Biochemist: The target is formyltetrahydrofolate deformylase: MPKKFVLTLTGPDRIGIVENVTGLLLDRGGNVETSRMARLGGEFAVLMLVSMPEERFADLEGAFDELKTQGYKVGTTPADRTHAESHVGWLPYVIEVHGADHEGIIHEVARHLAQHGISIEEMDSESAPASTSGVPVFAMSARVLVPPDESVRGWETGLEEIGWRLNLEIDVIAMET

The starting minibinder is: SSAREEFEEFKEYLERRYPEYFDDEVEELFENFLDVFESMGPKNEDDISKLFEIFLEVFLEFIKQ

The two are predicted to dock like this:
């Protein structure tokens, strides 16, 4: 089974450090799914989301010792979360969004849902030209799970306000089990 | 320190926005974020913003796993 984790590394900004770290990962079947880096006055930080065969992970931790002797601080955080069971008793909804396409629609909706602790279980989106106008039309359908106590705290009203601000039609449909 | 206080405010902001996700694994992630933040020495506000931006991006990918 693959192990997923976030790798954090900080230390001197030396030529070849990214090549060195990614080489250690690749040698052990690692795949870097996301990488973000910062340079601040001669210091370097990198954060990576990595997957690799579980049996190779312990070998990787041993390889970090050489980086540490070179002055690097290295950390890992497991990322093998199971989310499905944490949502027992949550209320299912479908959210449908329609309107003229523009940047940031998905992000704005997702931000609002996250602010209310709402889990997005499935999401499909499409942008296509309208046959009569040629202006791109956006459509999104998301199946979500709403915490039971949150269902009465105005999360639907907040989506309506986003729809007005972004000139989108947003429909919220409660689902039966 | 003032920088440490800004990190704690950043973490609290995310905890308010994503409360369902703040389990032991996310707490461990933030311990590693703090280690990165403190290891990079004195920081002005632009440096702090750059670090918080990459922390946010990694956090958002982490909670999708």

Structural biologist: All structures and binding effects here are model predictions, not experimental findings.

Biochemist: Binder Met40 touches target Leu40, Glu43, Phe44 and Ala45. Does the Met40→Leu mutant bind more poorly, as my colleague thinks?

Structural biologist: No, predicted binding is comparable, so the starting design remains our baseline. The binder shifts, and its leucine keeps those neighbours except Phe44, apparently an adequate hydrophobic substitute.

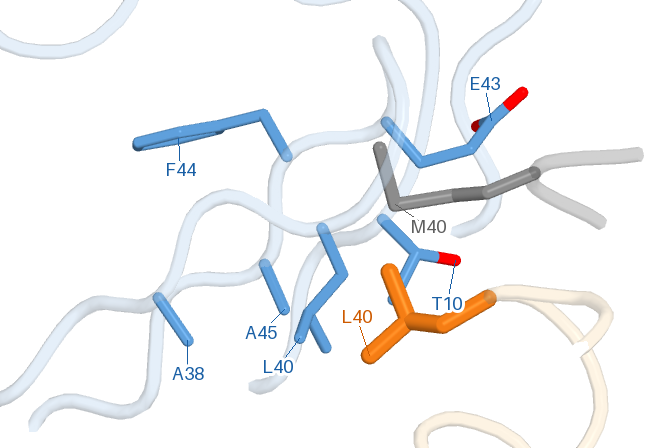
Met40→Leu, with the old side chain in gray, the new in orange, and target residues including Leu40, Glu43 and Phe44 in blue. Here and below, any dashes link polar atoms that lie close in one sampled model; the discussion ignores those that don't recur across predictions.

Biochemist: Binder Leu51 rests against target Leu40. Should Leu51→Val go into affinity maturation?

Structural biologist: No, it seems to undermine binding in the model, and no reliable pose emerges. Valine may be too short to maintain that hydrophobic contact.

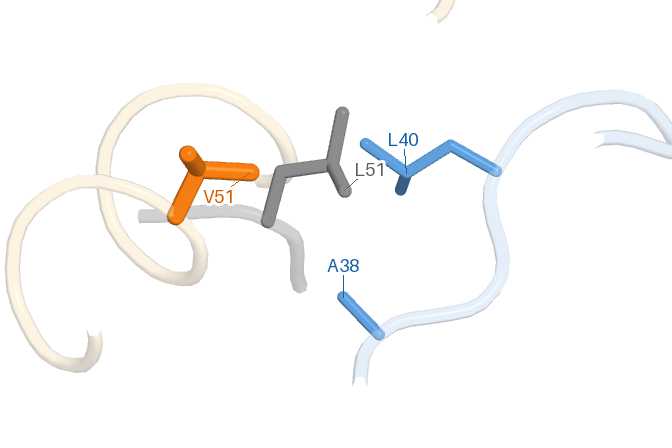
Leu51→Val beside target Ala38 and Leu40.

Biochemist: Binder Phe55 contacts target Leu47. Is binding lower or higher after Phe55→Leu?

Structural biologist: Predicted binding is lower, and the binder's placement becomes uncertain. Leucine probably fills less of the space over this target strand than the aromatic ring does.

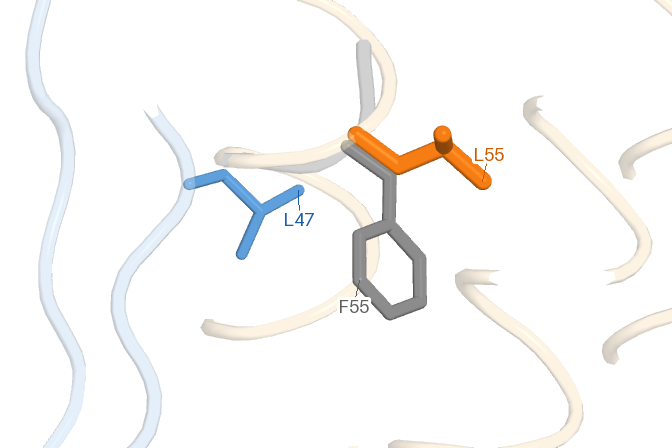
Phe55→Leu overlaid on the earlier pose, near target Leu47.

Biochemist: Binder Asn32 hydrogen-bonds to target Thr77 and the backbone of Thr76. Does Asn32→His improve affinity?

Structural biologist: No, predicted affinity is steady, and the baseline stands. Histidine keeps the Thr77 bond and lies against target Gly75 and Thr76, perhaps offsetting the lost backbone bond.

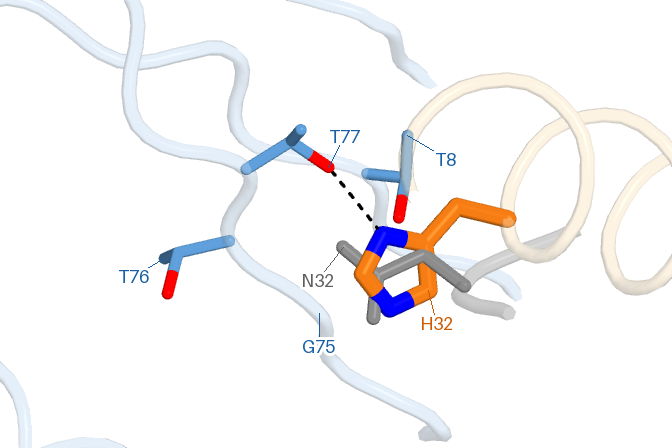
Asn32→His with target Thr8, Gly75, Thr76 and Thr77.

Biochemist: Binder Asp35 forms a salt bridge with target Lys73. Does Asp35→Glu favour or disfavour binding?

Structural biologist: It favours predicted binding, making this the baseline. The bridge persists, and binder Asn32 gains contact with target Thr8. Glutamate generally suits a helix better than aspartate, which may matter here in the binder's second helix.

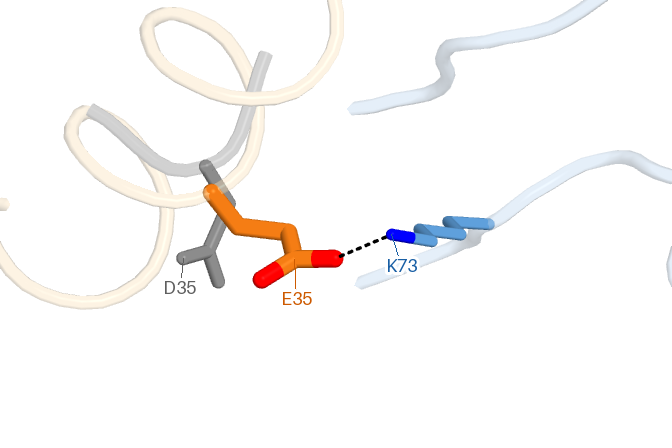
Asp35→Glu beside target Lys73.

Biochemist: Binder Phe62 sits against target Val6, Thr77, Pro78 and Ala79. Is Phe62→Tyr beneficial, detrimental or neutral?

Structural biologist: Strongly detrimental in the prediction, with no dependable placement. The added hydroxyl may be costly to bury there.

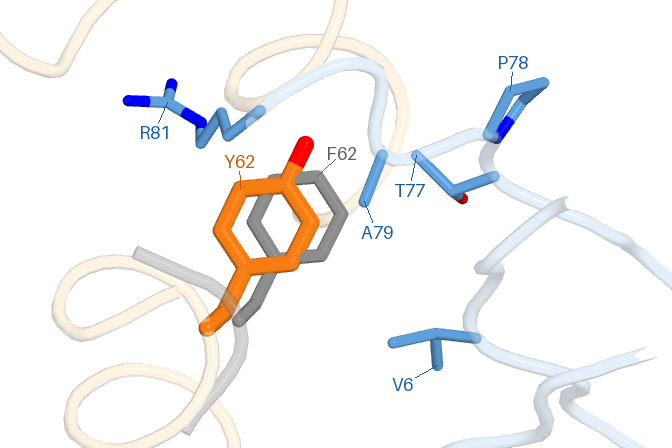
Phe62→Tyr overlaid on the earlier pose, near target Val6, Thr77, Pro78 and Ala79.

Biochemist: Binder Glu20 has no stable partner, Glu25 pairs with target Arg81, and Glu28 touches target Thr77. Is my colleague right that combining Glu20→Gln, Glu25→Asn and Glu28→Leu weakens binding?

Structural biologist: No, this mutant is predicted to bind more strongly, and all three enter the baseline. Gln20 still lacks a steady partner, Asn25 grazes target Thr77 and Pro78, and Leu28 rests on Thr77. Less negative charge or more hydrophobic packing could help, but no single replacement can take the credit.

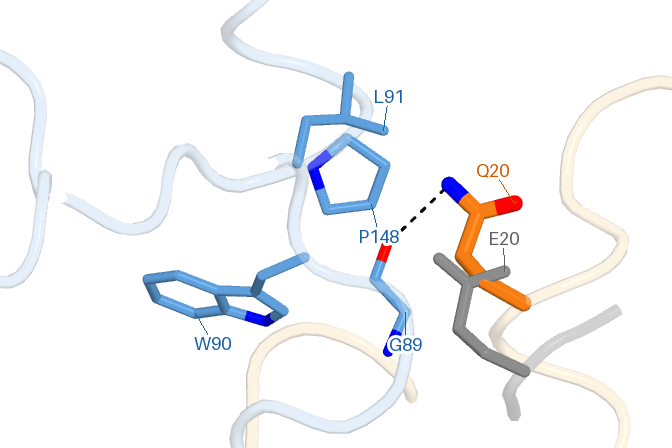
Glu20→Gln with target Gly89, Trp90, Leu91 and Pro148.

Biochemist: Binder Asn32 now touches target Thr8 and hydrogen-bonds to Thr77. Should Asn32→Ser go forward?

Structural biologist: No, it seems to weaken modelled binding. Serine keeps the bond but loses Thr8, probably for lack of reach. The binder also shifts, breaking its salt bridge to target Lys73.

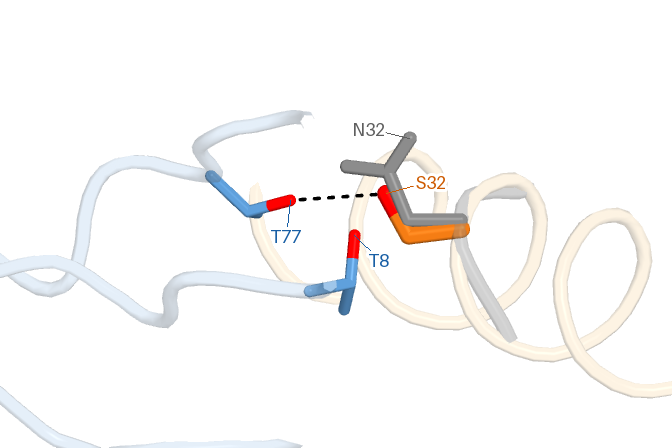
Asn32→Ser near target Thr8 and Thr77, with the old binder overlaid on the new pose.

Biochemist: Binder Met40 now lies among target Ala38, Arg39, Leu40, Glu43 and Ala45. Is binding lower or higher after Met40→Gln?

Structural biologist: Much lower, the model predicts, and it finds no trustworthy pose. Glutamine is similar in length, so its polar amide is the likely problem in this largely hydrophobic patch.

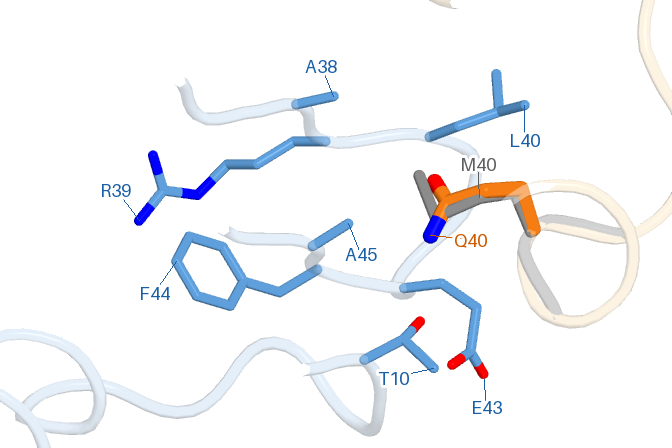
Met40→Gln overlaid on the earlier pose, near target Ala38, Leu40, Glu43 and Ala45.

Biochemist: Binder Ile54 leans on target Arg36. Does Ile54→Val improve affinity?

Structural biologist: No, predicted affinity drops. Valine still touches Arg36 and contacts appear elsewhere, so the contacts don't explain the loss.

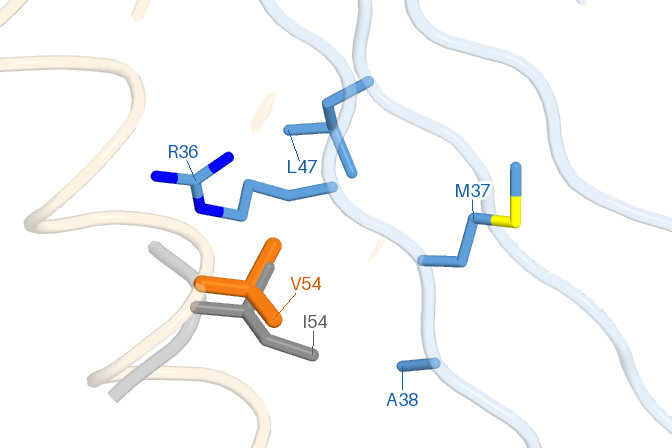
Ile54→Val with target Arg36, Met37, Ala38 and Leu47.

Biochemist: Back at binder Met40, in its patch around target Leu40 and Ala45, does Met40→Tyr favour or disfavour binding?

Structural biologist: It heavily disfavours predicted binding, leaving the docking uncertain. A site that accepts methionine or leucine may have trouble with a bulky, rigid ring bearing a polar tip.

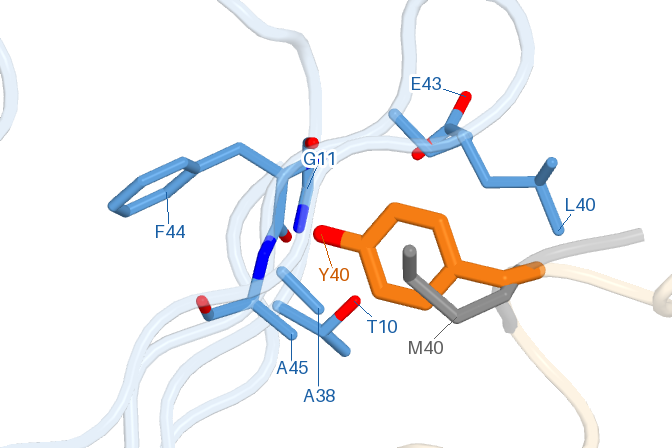
Met40→Tyr overlaid on the earlier pose, near target Thr10, Leu40, Phe44 and Ala45.

Biochemist: Binder Val58 touches target Val6, Arg36 and Leu47. Choose a label for Val58→Met: beneficial, detrimental or neutral.

Structural biologist: Beneficial in the model, and it joins the baseline. Methionine keeps Val6 and Leu47 and trades Arg36 for target Thr34 and Met48, while binder Ile54 also reaches Leu47. The longer, flexible chain probably fills the space between the third helix and the target's strands better.

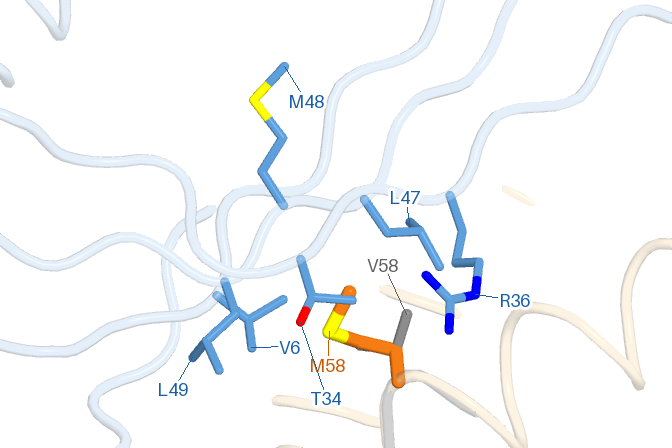
Val58→Met near target Val6, Thr34, Leu47 and Met48, with the old binder overlaid on the new pose.

Biochemist: Binder Leu29 contacts target Val6 and Thr77. Does Leu29→Val weaken binding, as my colleague suspects?

Structural biologist: Yes, predicted binding is far poorer, with no convincing pose. Valine is shorter and less suited to a helix, and either could loosen this contact.

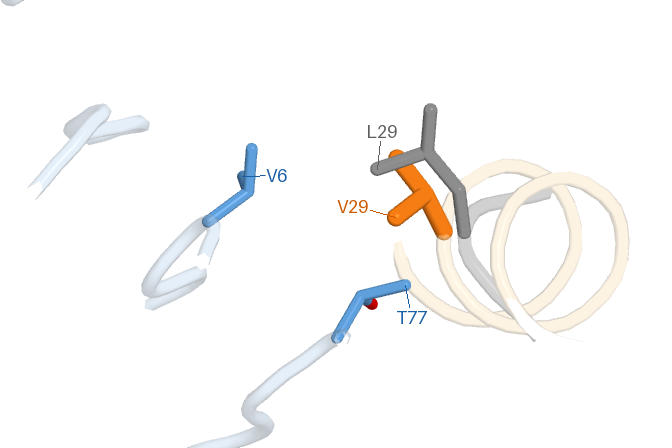
Leu29→Val overlaid on the earlier pose, beside target Val6 and Thr77.

Biochemist: Binder Asp47 touches target Leu40. Should Asp47→Asn go into affinity maturation?

Structural biologist: It's optional, since predicted binding seems unaffected, and the baseline keeps aspartate. Asparagine makes the same contact, suggesting the charge matters little.

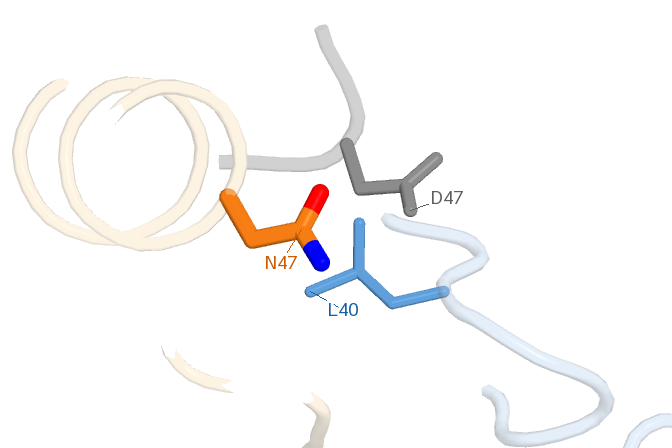
Asp47→Asn beside target Leu40.

Biochemist: Binder Glu35 forms a salt bridge with target Lys73. Is binding lower or higher after Glu35→Gln?

Structural biologist: Neither; it is predicted to be essentially the same, and glutamate stays. Glutamine makes no lasting target contact, so the bridge looks dispensable. Glutamate's earlier advantage may instead reflect helix preference, which glutamine shares.

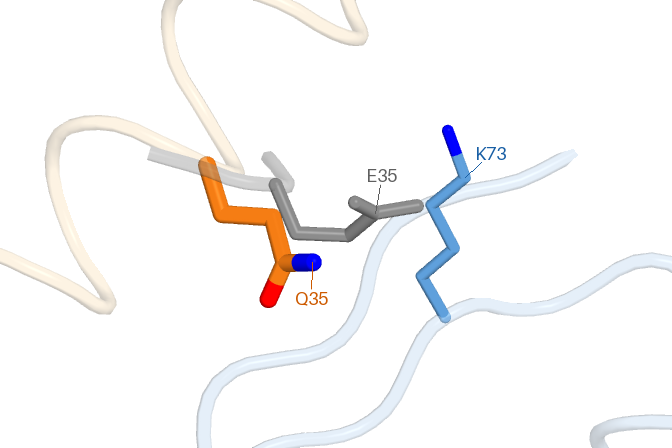
Glu35→Gln beside target Lys73.

Biochemist: Binder Glu57 lies against target Arg36 in a salt bridge. Does Glu57→Asp improve affinity?

Structural biologist: Yes, computed affinity improves, and this becomes the baseline. Aspartate keeps both the contact and the bridge, and binder Ser39 gains a hydrogen bond to target Thr10. A shorter side chain may sacrifice less freedom in holding the arginine.

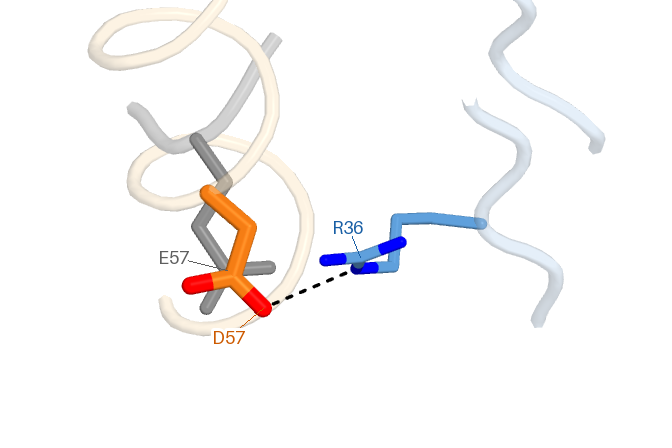
Glu57→Asp beside target Arg36.

Biochemist: Binder Leu28 touches target Thr77, Met40 covers target Ala38 to Leu40 and Glu43 to Ala45, and Ile54 meets target Arg36 and Leu47. Do Leu28→Lys, Met40→Leu and Ile54→Met together favour or disfavour binding?

Structural biologist: They disfavour it in the prediction. Lys28 keeps Thr77, the new leucine loses target Ala38 and Arg39, and Met54 adds target Met37 and Ala38. Binder Leu51 also parts from target Leu40. Packing around that patch may suffer, though the replacements' effects can't be separated.

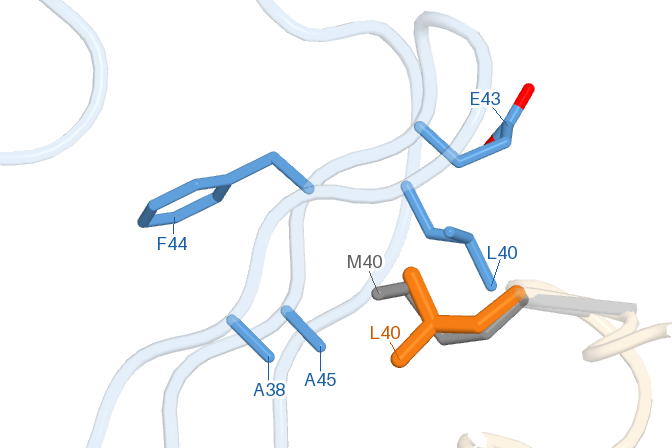
Met40→Leu near target Ala38, Leu40 and Phe44, with the old binder overlaid on the new pose.

Biochemist: Binder Met40 and Ile54 start from those same contacts, and Phe62 from target Val6, Thr77, Pro78 and Ala79. Is combining Met40→Leu, Ile54→Met and Phe62→Tyr beneficial, detrimental or neutral?

Structural biologist: Detrimental, as modelled. The leucine and methionine make the same contacts as in the previous mutant. Tyr62 keeps the ring's neighbours and hydrogen-bonds to the backbone of target Pro78, so tyrosine can fit in this setting. However, binder Leu51 and Asp57 lose their packing against target Leu40 and Arg36, respectively, which may outweigh the new bond. No one replacement can be blamed.

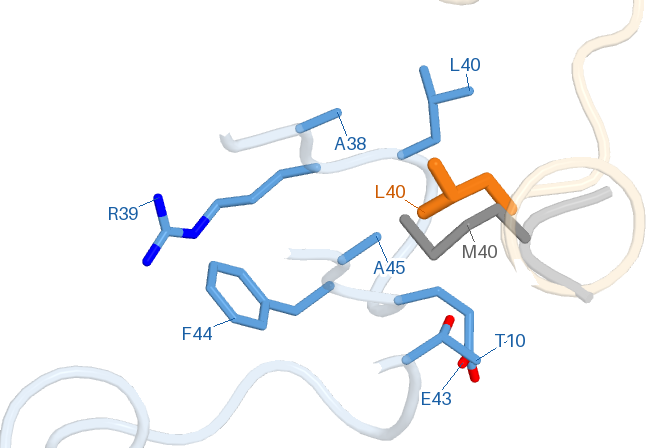
Met40→Leu with target Ala38, Arg39, Leu40, Glu43, Phe44 and Ala45.

Biochemist: Which design is best overall?

Structural biologist: The one carrying Glu20→Gln, Glu25→Asn, Glu28→Leu, Asp35→Glu, Glu57→Asp and Val58→Met. It is predicted to bind far better than the start, with a confidently modelled interface. Its sequence is: SSAREEFEEFKEYLERRYPQYFDDNVELLFENFLEVFESMGPKNEDDISKLFEIFLDMFLEFIKQ

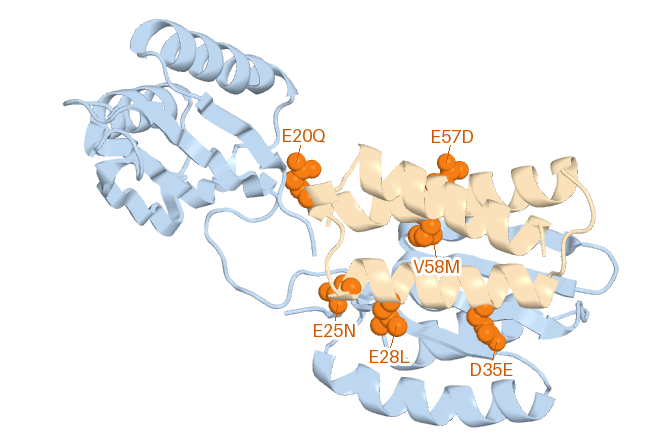
The whole final complex, with the target pale blue, the binder pale orange, and side chains that differ from the start as orange spheres.

Biochemist: What does this target want from a binder?

Structural biologist: The predictions favour two helices laying a well-filled hydrophobic face across the target's strands. Binder Leu29 and Phe62 cover target Val6 and Thr77, binder Ile54, Phe55 and Met58 gather around target Leu47, and binder Met40 and Leu51 hold target Leu40. Binder position 40 suits a flexible, nonpolar chain, either methionine or, in the starting design, leucine.

Around that face, they favour binder Asp57 against target Arg36, asparagine or histidine at 32 to bond with target Thr77, and glutamate or glutamine at 35. The binder's glutamates at 20, 25 and 28 are better replaced, at least as a group. The predictions argue against shrinking binder residues 29, 32, 51, 54 or 55, against glutamine or tyrosine at 40, and against tyrosine at 62.